# A nanobody against a ferredoxin from Eubacteriales

A phenylalanine on one of the target's helices stood out at this site, an aromatic ring set among small alanines and other nonpolar side chains. The target was a ferredoxin from Eubacteriales, possibly just one domain of it, and the binder was a 122-residue nanobody. Every structure and binding outcome here was computed, and none was measured.

Target sequence: MKMNRNEMEALYAFGCPNLKATVERLRMVAALAPDPVAKKLFYMFSVKLSAEGVERWYRCFYCKLRVLKNYKC

Starting nanobody: QVQLVESGGGSVQAGGSLRLSCAASGSIESLLSMGWYRQAPGKQRELVAAITLPSLTSYADFVKGRFTISRDNAKNTVYLQMNSLKPEDTAVYYCKAMRISFDGGLTVYNYWGQGTQVTVSS

In silico complex, binder last:
């Protein structure tokens, strides 16, 4: 699976180490987003993260993302 | 806490241009969006343009290519370039930022600027 810059920024801003919780957060953010383009981005990203096999690498990827951008754990 | 400082409003003749600025400061790490709303007397406040995350832009239908929203990431400043202004664009323009936090459940923070008057004469 490949992530674009907007998806990585969304994950950094709103994600957490738990995949299921992150999917739920992204769906809540989609509901709150002020415009249709942003709503679609957050919703579709939550769908991408729900794909089979994502749980095997997600936590490690998320932790690396936080280290590369800023220390926060 | 997010603080918004607006500038750039004023009076112009129809067909003219203005550029609005909104500088954001404070706890900006979790901002979902920044954008511009406007309110004419007797009307409801309406979305004009928004930037969500670093680069997703959106515009109201009435903009019809006349306005452009942009962001200077280094300054955390959002601009609205308004061209081909019409008298119906006369309104108070408000900068808005939305921040979302998950630190104890979902919390939504909406921050508004004080507004800047835009007046377009015939």
């Amino acid at each position: 699976m490949k992530m674009n810059r907007n998806e990585m920024e969304a994950l950094y801003a709103f994600g957490c180490p738990n995949l299921k919780a992150t999917v739920e957060r992204l769906r809540m953010v989609a509901a709150l987003a002020p415009d249709p383009v942003a709503k679609k981005l957050f919703y579709m990203f939550s769908v991408k993260l729900s794909a089979e096999g994502v749980e095997r690498w997600y936590r490690c990827f998320y932790c690396k993302l936080r280290v590369l951008k800023n220390y926060k754990c | 806490q997010v603080q918004l400082v607006e500038s750039g409003g004023g009076s112009v003749q129809a067909g003219g241009s203005l550029r609005l600025s909104c500088a954001a400061s404070g706890s900006i790490e979790s901002l979902l969006s920044m954008g511009w709303y406007r309110q004419a007397p007797g009307k409801q406040r309406e979305l004009v343009a928004a930037i969500t995350l670093p680069s997703l832009t959106s515009y109201a239908d009435f903009v019809k290519g006349r306005f452009t929203i942009s962001r200077d990431n280094a300054k955390n400043t959002v601009y609205l370039q308004m061209n081909s202004l019409k008298p119906e664009d006369t309104a108070v323009y408000y900068c808005k930022a939305m921040r979302i936090s998950f630190d104890g459940g979902l919390t939504v923070y909406n921050y508004w600027g004080q507004g800047t008057q835009v007046t377009v004469s015939s």

Residues are numbered sequentially along each chain, without an antibody numbering scheme. The phenylalanine was the target's F14, and at the start it met the binder's L32 in CDR1 and F102 in CDR3. Both chains had an L32.

## CDR2 and CDR3 against the helices

With L53F+I100F, binding would probably be severely compromised. The binder's L53 in CDR2 had rested against the target's A10 and F42, and its I100 in CDR3 against the target's V29 and L32. The mutant could not be placed reliably, so neither ring could be blamed individually.

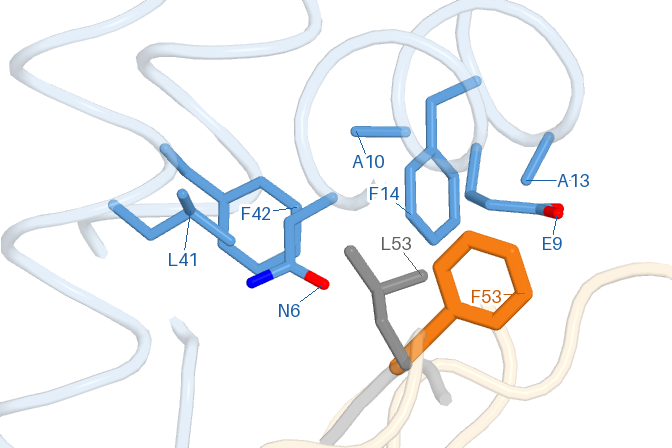
L53F near the target's A10, F14 and F42, with the old side chain gray, the new one orange and target residues blue, as in all close-ups. Dashes in these pictures mark polar contacts in a single prediction; a bond that most other predictions lack is treated as absent in the text.

The model suggested that L53Y left affinity about where it was. The tyrosine exchanged the target's A10 and F42 for E9, A13 and F14, and hydrogen-bonded to E9. Meanwhile the binder's S55 lost its hydrogen bond to the target's N6, and I100 shifted toward F14. Gains and losses may have cancelled, and the starting design stayed.

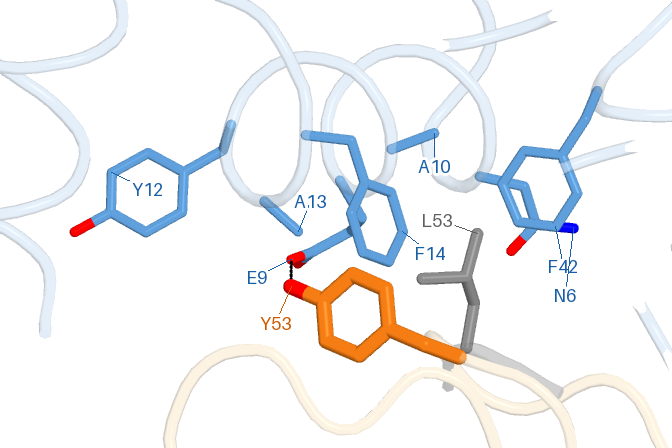
L53Y with the target's E9, A10, A13, F14 and F42.

The binder was altered by T52V+F102I, and its predicted grip loosened. In CDR2, valine kept the threonine's contacts with the target's A38 and F42. In CDR3, the phenylalanine had spanned the target's F14, R25, M28 and V29, whereas isoleucine reached only R25. That shrunken footprint was the likelier cause, although the mutations were not separated.

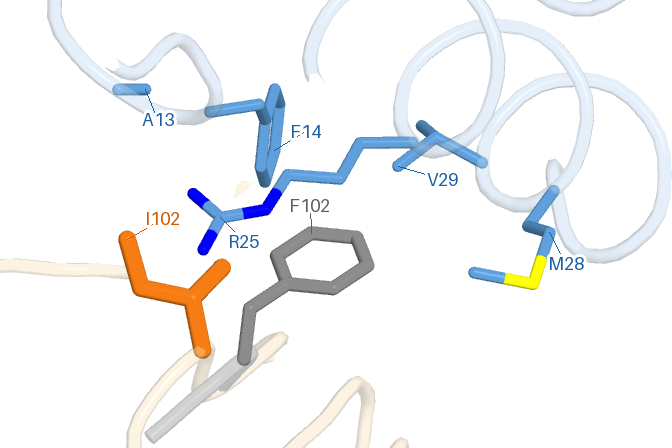
F102I with the target's F14, R25, M28 and V29.

Introducing V108Y in CDR3 gave essentially steady binding in the model. Valine and tyrosine both touched only the target's L32, so the larger ring apparently found nothing more to hold. It was not kept.

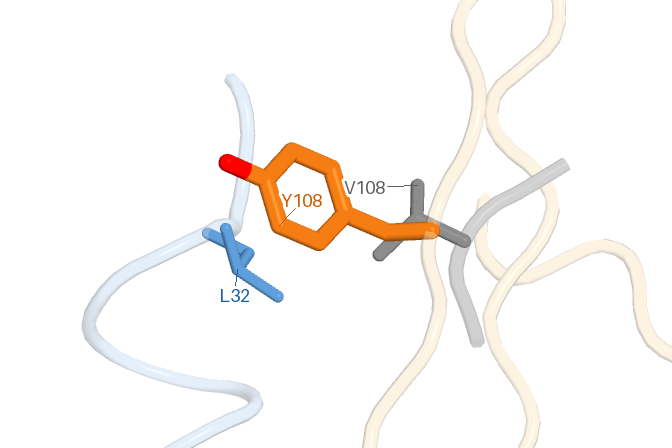
V108Y beside the target's L32.

Against the best design so far, still the starting one, L53F+I100Y lost heavily on predicted affinity. Aromatic rings again replaced the aliphatic side chains facing the target's A10 and F42 and its V29 and L32. No dependable complex emerged to show what had gone amiss.

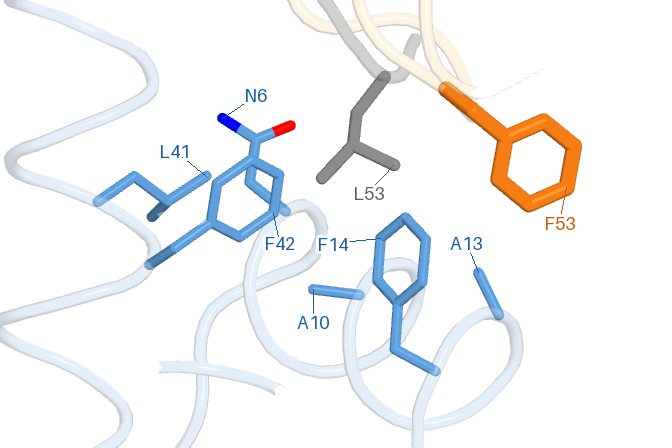
L53F with the target's A10, A13, F14 and F42.

## CDR2 and the polar rim

With P54F+S58D+F102R, binding would probably be badly weakened. In CDR2, P54 had touched the target's E9 and S58 its D35. The mutant's position was uncertain, but chemistry offered two suspects: an aspartate placed near D35, and an arginine placed on a largely nonpolar patch beside the target's positive R25.

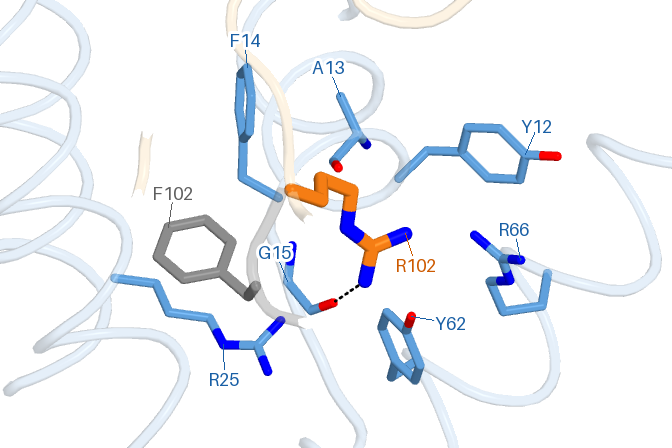
F102R with the target's A13, F14 and R25.

The model suggested that T52K+S58T+F102Y left affinity far lower than before, and it found no convincing arrangement of the chains. Lysine brought a charge toward the target's A38 and F42, threonine added a methyl group near D35, and tyrosine added a hydroxyl to the ring facing F14. Any of these might have interfered.

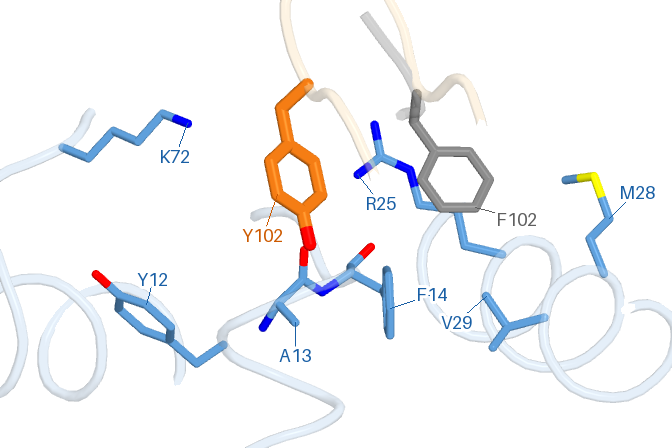
F102Y, laid onto the earlier design's pose, with the target's F14, R25, M28 and V29.

The binder was altered by L32N+P54T, and its modelled grip loosened sharply. Its L32 had lain against the target's F14, V29 and F42, while P54 held the backbone rigid beside E9. Losing the nonpolar contact or the rigidity could have mattered, but no trustworthy structure was available to decide.

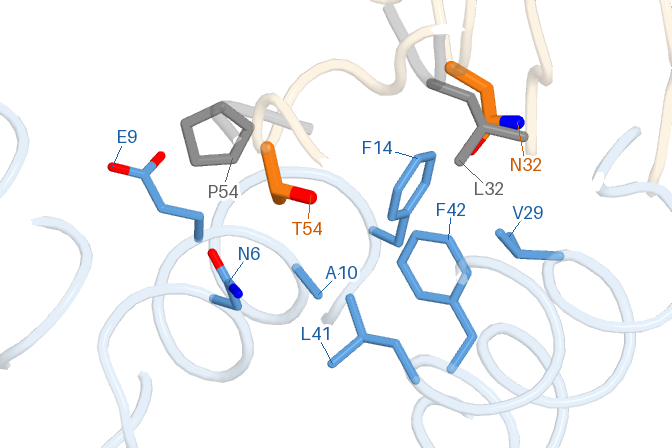
L32N+P54T with the target's E9, F14, V29 and F42.

Introducing T52F+P54E gave tighter predicted binding. Where threonine had met the target's A38 and F42, phenylalanine met P34, D35 and A38, and the binder's S58 lost touch with D35. The new glutamate formed a salt bridge with the target's K69 and a backbone hydrogen bond with E9, although it also sat near E9's like charge. Either mutation could have supplied the gain, and both were carried forward.

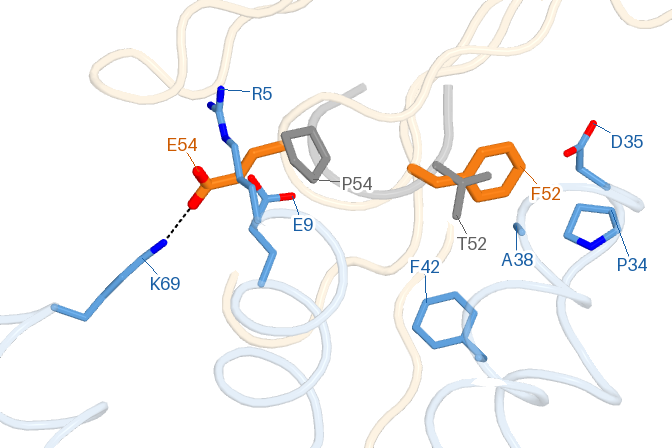
T52F+P54E with the target's E9, P34, D35, A38, F42 and K69.

## Around the target's F14

Against this new best design, I100F lost by a wide margin on predicted affinity. The ring kept the target's V29 and gained F14, but gave up the target's L32. Nearby, the binder's L32 lost the target's A33 and F42 and moved toward A13. This suggested that the ring had crowded the CDR1 leucine out of place.

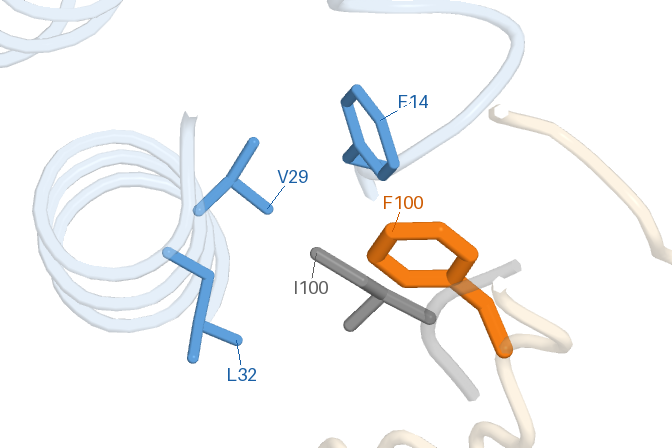
I100F with the target's F14, V29 and L32.

With L53F+I100F added to the best design so far, binding would probably be compromised. F53 kept the leucine's contacts with the target's E9, A10 and F42 and added F14. F100 again traded the target's L32 for F14, and the binder's L32 again lost A33 and F42. The loss was smaller than with I100F alone, so F53 seemed to compensate in part.

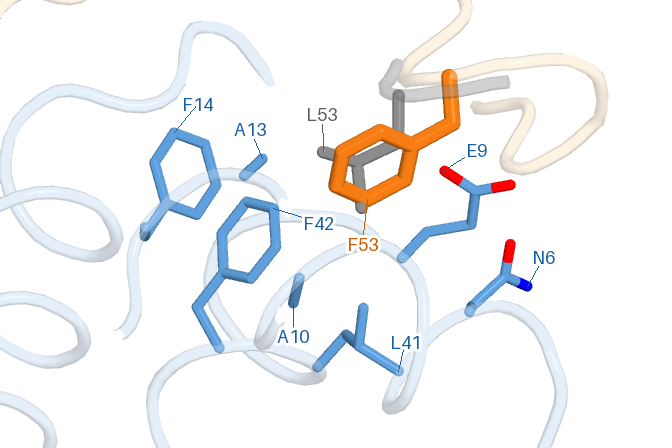
L53F with the target's E9, A10, F14 and F42.

The model suggested that S30D in CDR1 left affinity much lower than before. The serine had only grazed the target's A13 and F14, and the mutant had no reliable binding position. Such light contact did not explain the loss, though a charge there might have disturbed the loop.

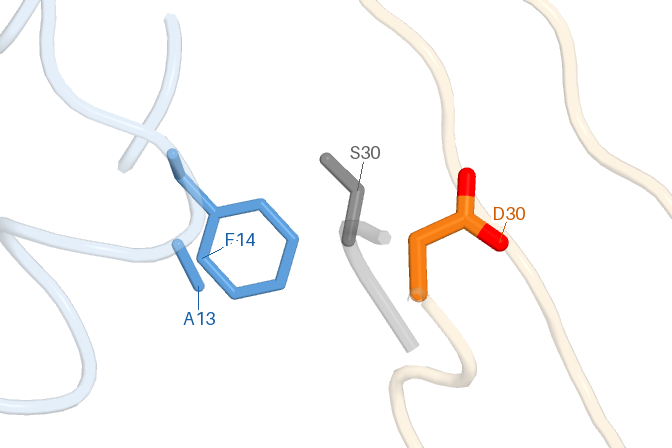
S30D beside the target's A13 and F14.

The binder was altered by S55P+I100T+F102Y, and its predicted grip slackened greatly. Proline removed the CDR2 hydroxyl of a residue that had hydrogen-bonded to the target's N6, while the CDR3 mutations brought hydroxyls to the nonpolar surface around V29. The complex was too uncertain to apportion the loss.

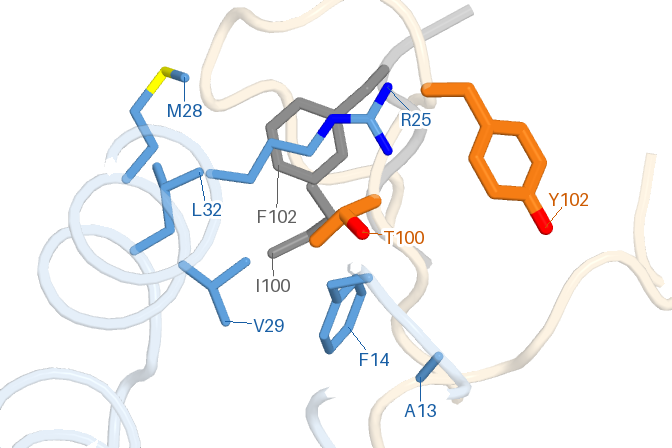
F102Y and I100T, laid onto the earlier design's pose, with the target's F14, M28, V29 and L32.

Introducing L31I+I100L gave far looser binding in the model, with no settled placement. The binder's L31 in CDR1 had merely brushed the target's F14, and I100 had contacted the target's V29 and L32. Both swaps preserved size and hydrophobicity, so branching may have mattered, but the contacts gave no explanation.

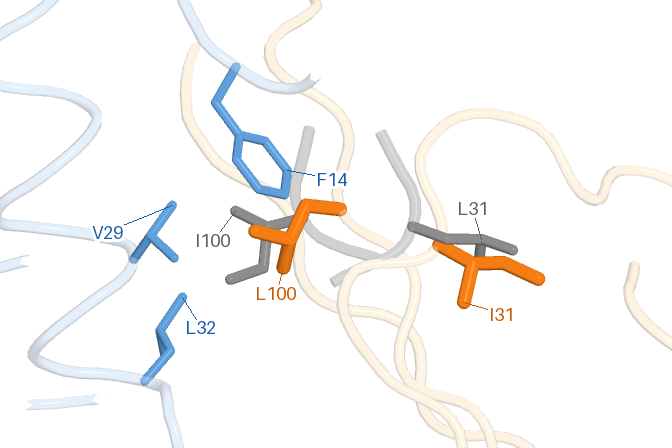
L31I+I100L with the target's F14, V29 and L32.

Against the best design so far, L32D+L53F+I100F won on predicted affinity. The aspartate touched only the target's F14, giving up the leucine's A33 and F42. F53 added A13 and F14 to its hold on E9, A10 and F42, while F100 reached F14 and kept both V29 and the target's L32. The binder's E54 lost its hydrogen bond to E9, along with the close approach of like charges.

The same two rings had lost on this background without L32D, so that mutation made the difference in their company. A smaller side chain plausibly left them room, though nothing showed that its charge helped. All three mutations were carried forward.

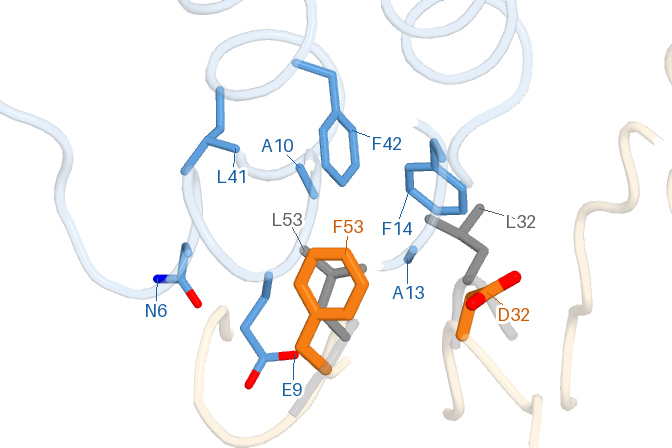
L53F and L32D with the target's E9, A10, A13, F14 and F42.

## CDR3 and the target's loop

With F102E, binding would probably be drastically reduced, and no credible complex was obtained. This mutation came alone, so the loss belonged to position 102. Glutamate might have paired with the target's R25, but evidently could not replace a ring lying across F14, R25, M28 and V29.

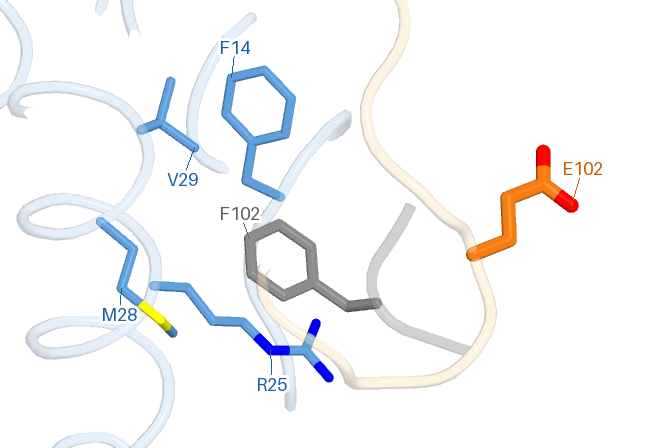
F102E, laid onto the earlier design's pose, with the target's F14, R25, M28 and V29.

The model suggested that S101K left affinity higher than before. Neither serine nor lysine made lasting contact with the target, so the contacts did not explain the gain. An effect on the shape of CDR3 or on overall charge was conceivable. The lysine was kept.

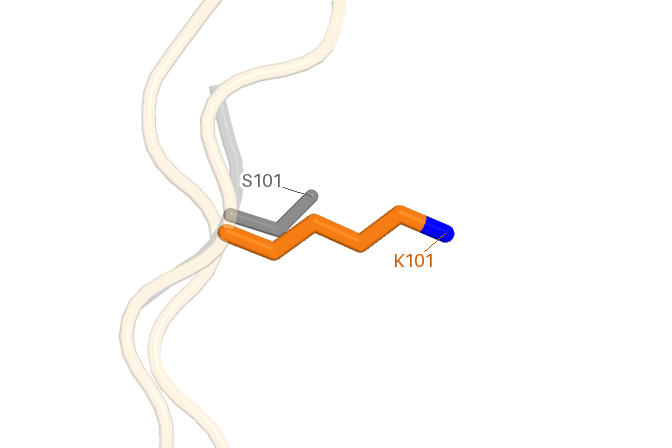
S101K, with no target residue close enough to be drawn.

The binder was altered by S58T+F102H, and its expected grip became much weaker. S58 had been touching the target's D35 and V37. Histidine offered a smaller, more polar ring to the patch around F14, a plausible cause, but the mutant could not be positioned with confidence and the threonine might have contributed.

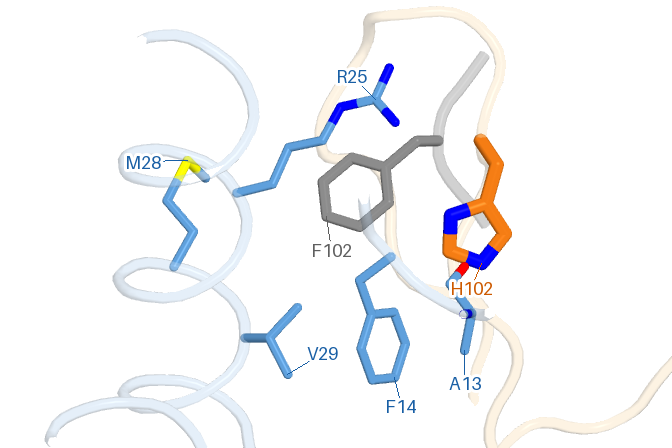
F102H with the target's F14, R25, M28 and V29.

Introducing F52Y+S58H+L106Y gave much looser predicted binding. Y52 kept the target's A38 and F42 but exchanged F14 and P34 for D35. H58 added the target's P36 to D35 and V37, and Y106 in CDR3 touched M28 just as leucine had. The binder's L56 lost V37 and A38, hinting that the bulkier residues had displaced CDR2, though none was tested alone.

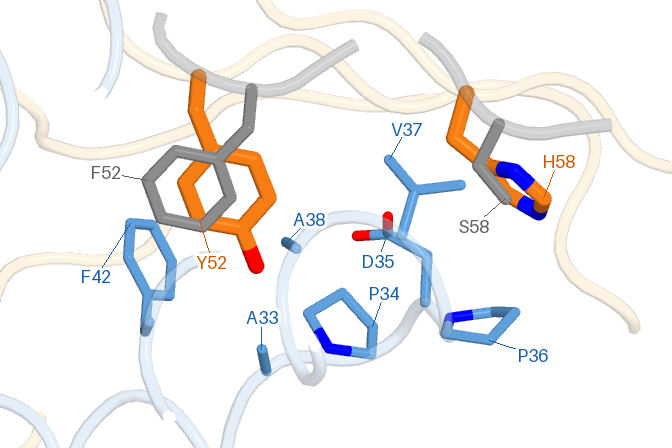
F52Y and S58H with the target's P34, D35, V37, A38 and F42.

## The whole interface

The best design overall carried L32D+T52F+L53F+P54E+I100F+S101K. It was predicted to bind far better than the starting nanobody, and its interface was modelled with confidence.

Final nanobody: QVQLVESGGGSVQAGGSLRLSCAASGSIESLDSMGWYRQAPGKQRELVAAIFFESLTSYADFVKGRFTISRDNAKNTVYLQMNSLKPEDTAVYYCKAMRFKFDGGLTVYNYWGQGTQVTVSS

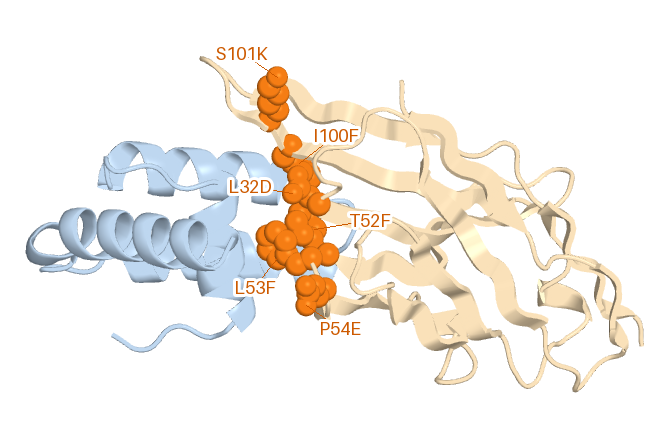
The final complex, with the target pale blue, the binder pale orange and the side chains that differ from the start as orange spheres.

The predictions favored surrounding the target's F14 with phenylalanines at binder positions 52, 53, 100 and 102. F52 and F53 also covered the target's F42, while F100 and F102 covered V29. The rings at 53 and 100 paid off only alongside aspartate in place of the binder's L32, so the three were best treated as a set.

Around this core, the favored design kept leucines at 56 and 106, against the target's V37 and L41 and its M28 respectively, and a small serine at 58 near D35. Lysine at 101 was favored for unclear reasons. Glutamate at 54 was retained, but its salt bridge was not among the final contacts.

The predictions argued against replacing F102, since every mutant that did so fared worse, and against aspartate at 30. Polar side chains at 100 and larger ones at 58 appeared only in losing combinations, which made them suspect without proving them harmful.